Researcher: The target is a DUF3109 family protein, with this sequence: MFQLGKTIVSEDILQKEFVCNLSACKGACCVDGDAGAPLLEDEVRILEEIYPKVKPFLRKEGIAAIEALGTSVIGTDGTLETTLIDNKDCAYVIFDGKTALCGIEQAYNQGIIDWKKPVSCHLYPIRVKDFTEFAAVNYDKWDICSPACSLGKELEVPVYKFVKEALVRRFGQNWYTELEKVAEELKNE

The starting minibinder is: GPKTVRERYAERLLRFMLSTLERLIFEPRDEEEAAFLLFLLAEFLRENPEQARDPRFRRFYRRLIAR

Structure prediction before any mutation:
């Protein structure tokens, strides 16, 4: 563990290798949660604003869940989360054959919206737990994503490089630049 | 002699955790945050046992057990 600003960061983020592609894990990281994807307060507002534009991409089951429960919910632990279909799949999940995809990201890729997906989904397998005084930044992959670890090891890609865009989105470029300095200093020890 | 890079990072993290715990434990705060940071501190000390001799940690620990 090391401190980086107001974050406490696991060294696994520097050391573990991970590359998610759809052939490696088939979108399993999008469907195997016990709860919805964690949301920041700003992200709840964004989901409410973009939902009319995302709705055409969603499955009817996802639309039904959102219209019954809302674009987001408060989980059992009091956290803001994406809505689930029958307490299982994320309401925003769609499928291309056997491959799970994010319906929000599909609307983004078509240029319909300018918001890609919840930052927590973009960060996976990095998990961030926010507190009042600090944030904990950990590596936490699901077992079903083990093929992504094998691919990351083969390509020699540390997870912090794989999710660079998400880390910069969450913590800013200055934070990421300092992360890279820590990685280099610890490697040279 | 000079401290290693790892020792410098360990001392920075220890200082951050102790100063944060003092705010969370000895001022009215969410008990969940304090409990999680105490868990992280315990993990850190298992990996960096020499840091348990730091005067800041010893003072914090004495204050903690006096509650």
């Amino acid at each position: 563990m090391f401190q980086l600003g107001k974050t406490i960061v696991s060294e696994d983020i520097l050391q573990k290798e991970f590359v998610c592609n759809l052939s490696a894990c088939k979108g399993a990281c999008c469907v195997d949660g016990d709860a919805g994807a964690p949301l920041l307060e700003d992200e709840v507002r964004i989901l409410e604003e973009i939902y009319p534009k995302v709705k055409p991409f969603l499955r009817k089951e996802g639309i039904a869940a959102i219209e019954a429960l809302g674009t987001s919910v408060i989980g059992t632990d009091g956290t803001l989360e994406t809505t689930l279909i029958d307490n299982k799949d994320c309401a925003y999940v769609i499928f291309d054959g056997k491959t799970a995809l994010c319906g929000i990201e599909q609307a983004y890729n078509q240029g319909i919206i300018d918001w890609k997906k919840p930052v927590s989904c973009h960060l996976y397998p990095i998990r961030v737990k926010d507190f009042t005084e600090f944030a904990a930044v950990n590596y936490d992959k699901w077992d079903i994503c083990s093929p992504a670890c094998s691919l990351g090891k083969e390509l020699e890609v540390p997870v912090y490089k794989f999710v660079k865009e998400a880390l910069v989105r969450r913590f800013g470029q200055n934070w990421y630049t300092e992360l890279e300095k820590v990685a280099e200093e610890l490697k040279n020890e | 002699g000079p401290k290693t890079v790892r020792e410098r990072y360990a001392e920075r993290l220890l200082r951050f955790m102790l100063s944060t715990l003092e705010r969370l434990i000895f001022e009215p705060r969410d008990e969940e945050e304090a409990a999680f940071l105490l868990f992280l501190l315990a993990e850190f000390l298992r990996e960096n046992p020499e840091q348990a001799r730091d005067p800041r940690f010893r003072r914090f620990y004495r204050r903690l057990i006096a509650r």

Modeller: Every structure and binding outcome here is a prediction from a modelled interface, not a measurement.

Researcher: Should the K3P variant bind worse than the starting design?

Modeller: No, it is predicted to bind about the same. Neither lysine nor proline in this binder loop touches the target steadily. Binder Arg8 gains a salt bridge to target Glu185, but the starting design remains the current lead.

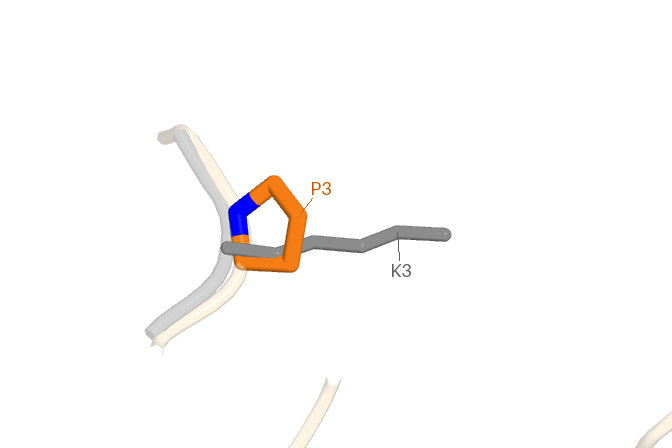
K3P, with no target residue near enough to draw; close-ups show old side chains in gray, new ones in orange and target residues in blue. Here and below, any dashes link polar atoms that lie close in one sampled model; the description keeps to bonds found in a majority of the models.

Researcher: Is Y9V with L13Y worth synthesizing for tighter binding?

Modeller: No, predicted binding is far worse. In the current lead's first helix, Tyr9 rests against target Val182, Glu185 and Leu186, hydrogen-bonding to Glu185, while Leu13 nestles among target Met1, Phe2, Gln3 and Ile8. The variant cannot be placed reliably, so lost packing at 9 and crowding at 13 are only guesses.

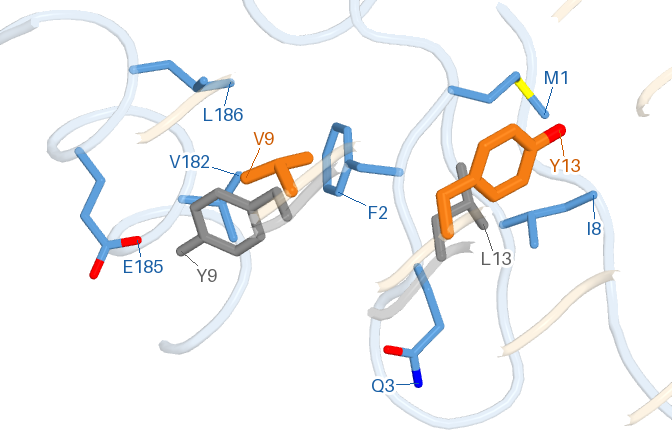
Y9V and L13Y, with target Met1, Phe2, Gln3, Ile8, Val182, Glu185 and Leu186.

Researcher: Does T20V with L40Y strengthen the binder's hold?

Modeller: Yes, modelled binding improves, and this becomes the current lead. Binder Val20 meets target Glu133 as threonine did. On the binder's second helix, Tyr40 keeps leucine's contacts with target Met1 and Ile8, trades Phe134 for Ala136, and hydrogen-bonds to Asn138. Its reach and hydroxyl plausibly help, though neither edit is tested alone.

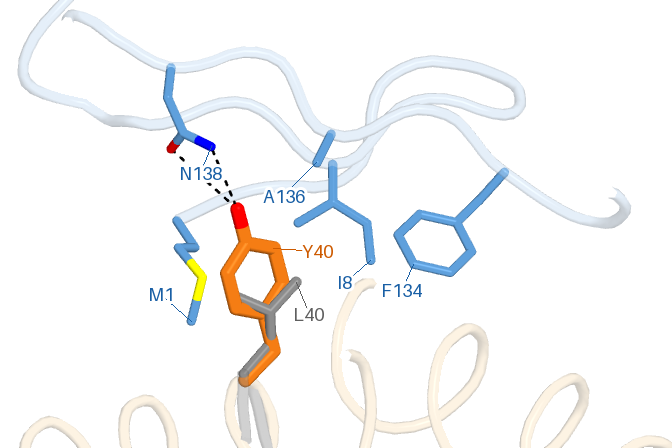
L40Y, with target Met1, Ile8, Phe134, Ala136 and Asn138.

Researcher: Any binding benefit from F16R with F36L?

Modeller: None; the pair is a large predicted liability. Binder Phe16, in the first helix, lies across target Gln3, Lys6, Ile8 and Phe134. Arginine keeps only Gln3, adding a hydrogen bond to the target's Glu133 backbone. Binder Leu36 retains target Phe131 and Phe134 but loses Ala136. The new bond probably cannot repay the lost hydrophobic packing.

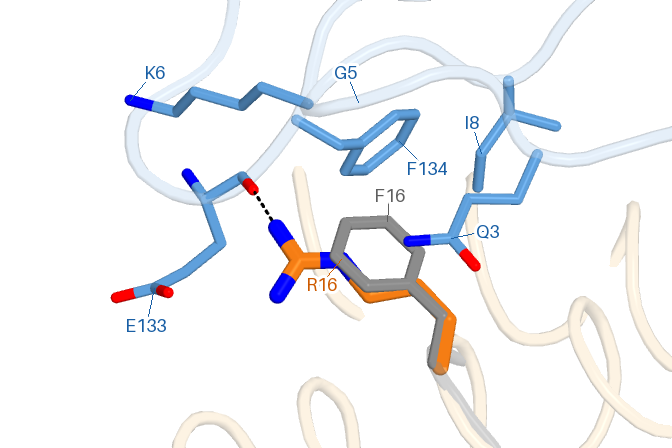
F16R, with target Gln3, Lys6, Ile8, Glu133 and Phe134.

Researcher: Could F16L alone boost binding?

Modeller: No, it sharply reduces predicted binding. Leucine reaches target Gln3 and Ile8 but not Lys6 or Phe134. Binder Met17 also leaves target Ile8, and binder Glu32 loses its salt bridge to target Lys129. Hydrophobicity alone seems insufficient without the broad aromatic ring.

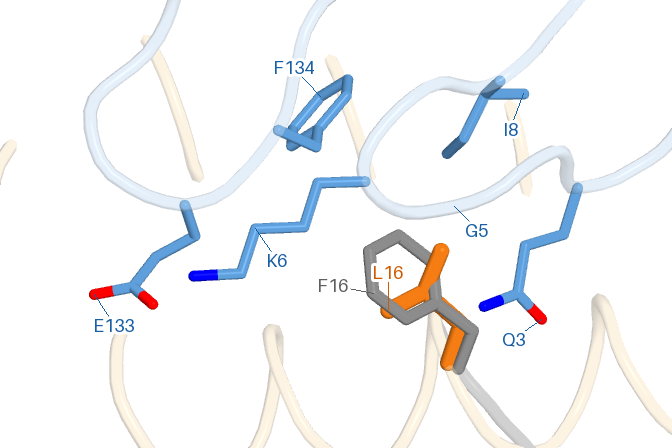
F16L, with target Gln3, Lys6, Ile8 and Phe134.

Researcher: What would you expect F16V with L37V to do?

Modeller: I expect much weaker binding. Binder Val37 still touches target Phe134, as leucine did, but binder Val16 reaches only target Gln3. Given the F16L result, the missing ring is the likelier cause.

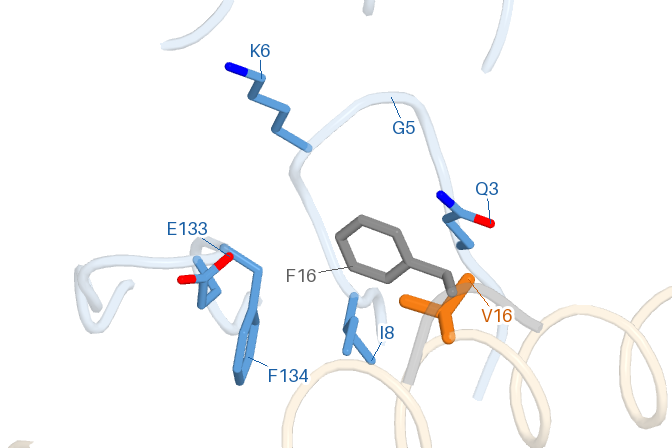
F16V, with target Gln3, Lys6, Ile8 and Phe134.

Researcher: Should E47R bind worse than the current lead?

Modeller: No, the prediction is about the same. This position on the binder's second helix makes no lasting target contact with either charge, and the edit is not kept.

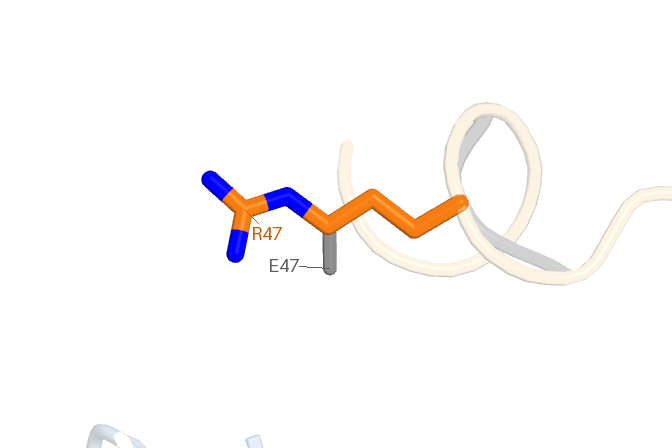
E47R, with no target residue near enough to draw.

Researcher: Is R8N with E33K worth making?

Modeller: No, it is predicted to bind worse. Binder position 8 has no steady contact before or after. Binder Glu33, in the second helix, sits against target Phe131, Thr132 and Phe134 and hydrogen-bonds to the backbone of Thr132 and Glu133. Lysine only grazes Thr132, and its side chain cannot accept hydrogen bonds, which may explain the loss.

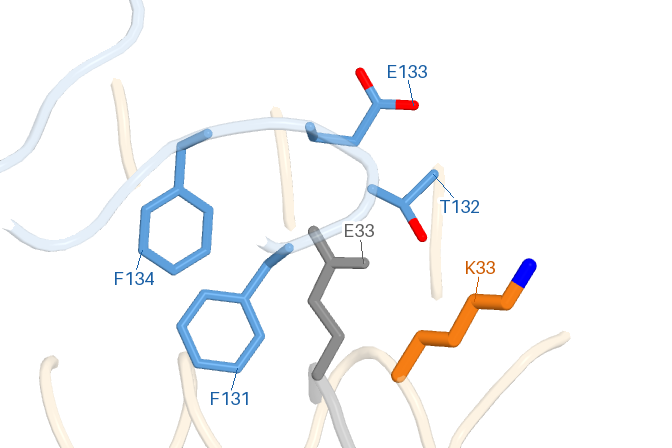
E33K, with target Phe131, Thr132, Glu133 and Phe134.

Researcher: Does Y9R with E33W tighten the hold?

Modeller: No, computed binding gets weaker. Binder Arg9 forms a salt bridge to target Glu185 but gives up tyrosine's packing along that helix. Binder Trp33 touches only target Phe131, without the backbone hydrogen bonds. Either loss could be responsible.

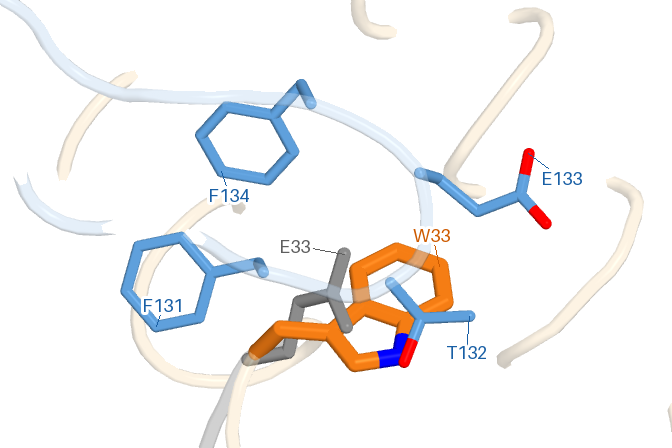
E33W, with target Phe131, Thr132, Glu133 and Phe134.

Researcher: Any benefit from Y9I with L13V?

Modeller: None; predicted binding falls. Binder Ile9 touches target Phe2 and Leu186 but loses Val182 and Glu185, while binder Val13 loses target Met1 and Ile8. The smaller side chains seem to cover this surface less well, even though binder Met17 and Phe44 pick up target Met1.

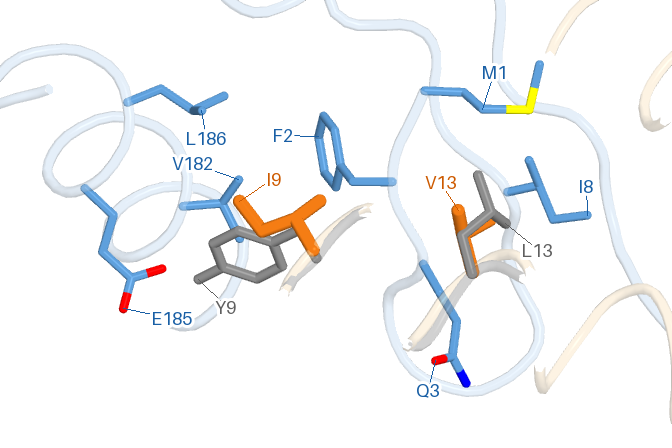
Y9I and L13V, with target Met1, Phe2, Gln3, Ile8, Val182, Glu185 and Leu186.

Researcher: Could R8D with E32R raise affinity?

Modeller: No, predicted affinity stays level, and the current lead stands. Binder position 8 still has no steady partner. Binder Arg32 replaces a salt bridge to target Lys129 with a nearby like charge. That bridge apparently contributes little, as is common for exposed ion pairs.

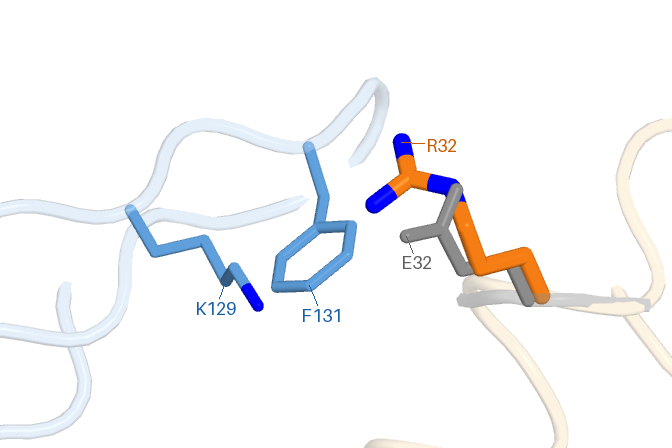
E32R, with target Lys129 and Phe131.

Researcher: What do you expect from V5A, if anything?

Modeller: Essentially no predicted change, so valine stays. Early in the binder's first helix, alanine keeps valine's contacts with target Glu185 and Glu189 and adds a backbone hydrogen bond to Glu189.

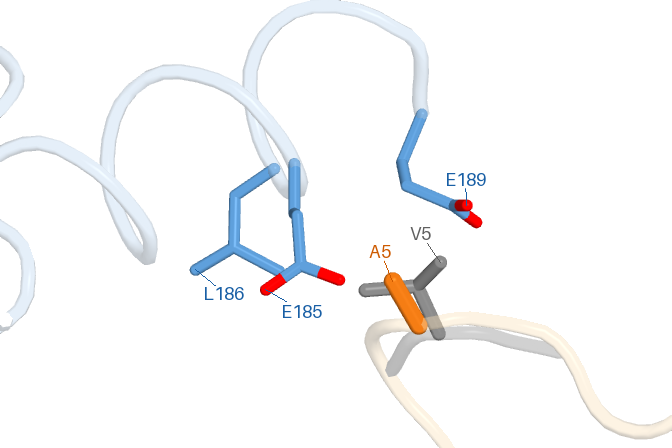
V5A, with target Glu185, Leu186 and Glu189.

Researcher: Should E33S bind worse than the current lead?

Modeller: No, it is predicted to bind better, and it is carried forward. Serine touches less than glutamate but keeps target Phe131 and the hydrogen bond to the Thr132 backbone. Binder Asp30 now hydrogen-bonds to target Thr132, while binder Arg23 and Leu24 settle against target Glu133 and Thr132, respectively. Unlike lysine or tryptophan, a small hydroxyl side chain may satisfy this loop while letting neighbours approach.

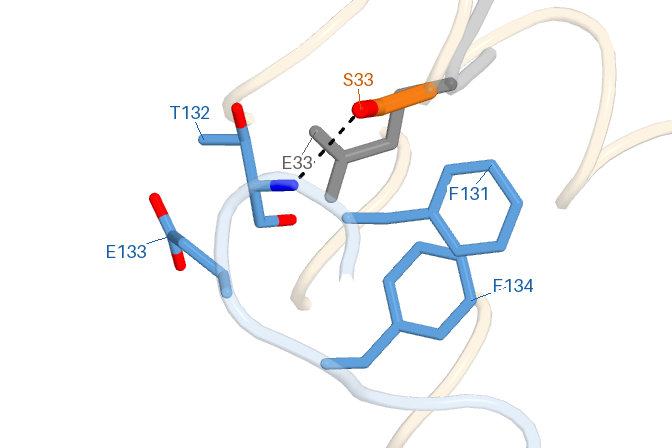
E33S, with target Phe131, Thr132, Glu133 and Phe134.

Researcher: Is V5A worth synthesizing on this new background?

Modeller: Probably not; computed binding looks unchanged, and valine stays. Both residues touch target Glu185 and Glu189 and make the same backbone hydrogen bond, so valine's extra bulk seems dispensable.

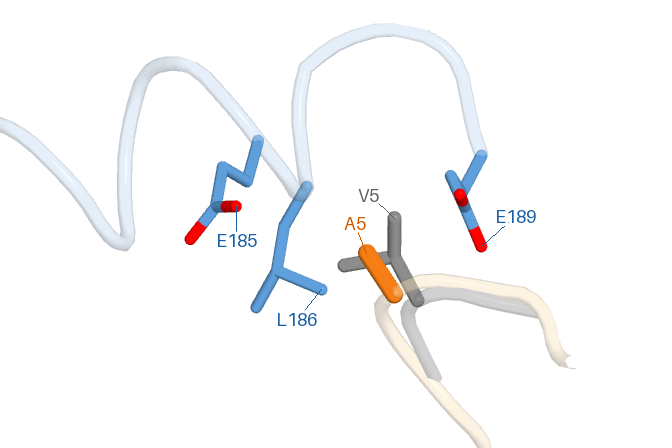
V5A, with target Glu185, Leu186 and Glu189.

Researcher: Does L21G strengthen the hold?

Modeller: Yes, predicted binding strengthens, making this the current lead. Neither residue at this first-helix position contacts the target steadily. Binder Leu24 and Tyr40 gain target Phe134, while binder Phe36 loses target Phe134 and Ala136, and binder Tyr40 loses target Met1. These shifts do not clearly explain the gain, especially as glycine usually destabilizes helices.

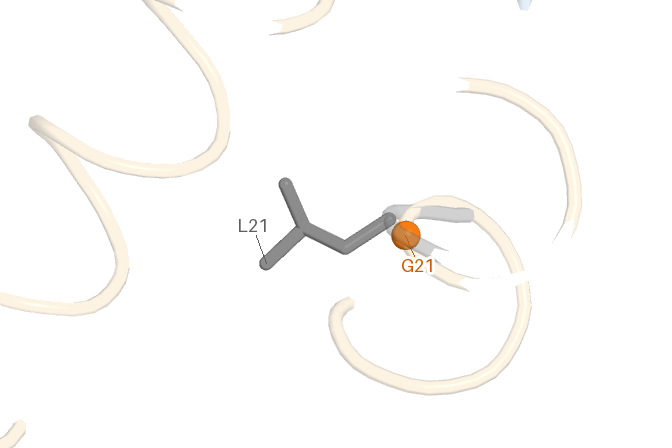
L21G, with no target residue near enough to draw.

Researcher: Any benefit from L13N with E32S?

Modeller: No predicted benefit or harm, so neither edit is kept. Binder Asn13 loses target Ile8 but retains Met1, Phe2 and Gln3, and hydrogen-bonds to the Gln3 backbone. Binder Ser32 drops only a faint contact with target Lys129. The new bond may compensate, along with another from binder Thr4 to target Glu189 and packing of binder Met17 and Tyr40 against target Met1.

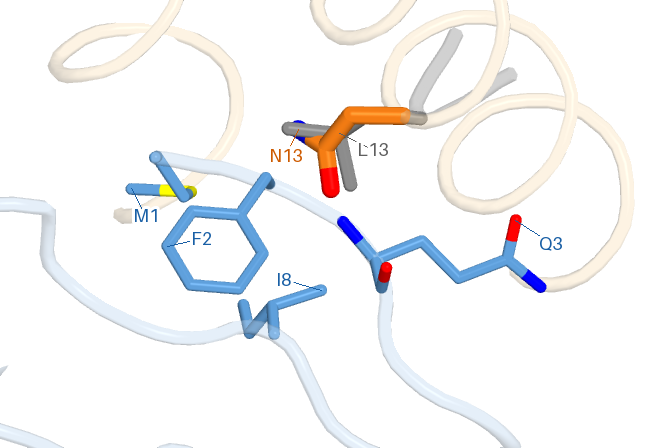
L13N, with target Met1, Phe2, Gln3 and Ile8.

Researcher: Which design is best overall?

Modeller: The one carrying T20V, L21G, E33S and L40Y, which is predicted to bind far better than the start, with a confidently modelled interface. Its sequence is: GPKTVRERYAERLLRFMLSVGERLIFEPRDEESAAFLLFYLAEFLRENPEQARDPRFRRFYRRLIAR

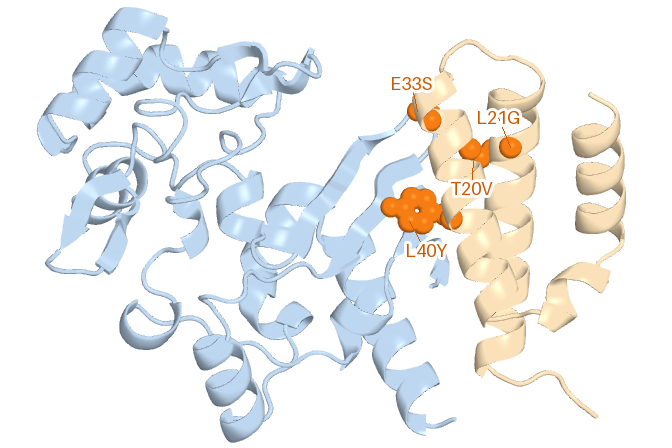
The final complex, with the target pale blue, the binder pale orange and side chains that differ from the start as orange spheres.

Researcher: What does this target want from a binder?

Modeller: The predictions most clearly favor phenylalanine at binder position 16, spanning target Gln3, Lys6, Ile8 and Phe134. They also favor binder Tyr9 against the target helix around Glu185, and binder Leu13 against the target's first residues, with asparagine tolerated there. The evidence at 9 and 13 comes from paired edits.

Binder Tyr40, introduced together with Val20, is favored beside target Phe134 and Ala136, although its hydrogen bond to target Asn138 does not persist in the final model. At binder position 33, the predictions prefer a small hydrogen-bonding serine facing the target's Thr132 loop. They also prefer glycine at binder position 21, for unclear reasons.

They argue against replacing the binder's rings at 9 and 16 with aliphatic side chains or arginine, and against lysine or tryptophan at 33. The charge reversals tried at binder positions 8, 32 and 47 offer no predicted gain.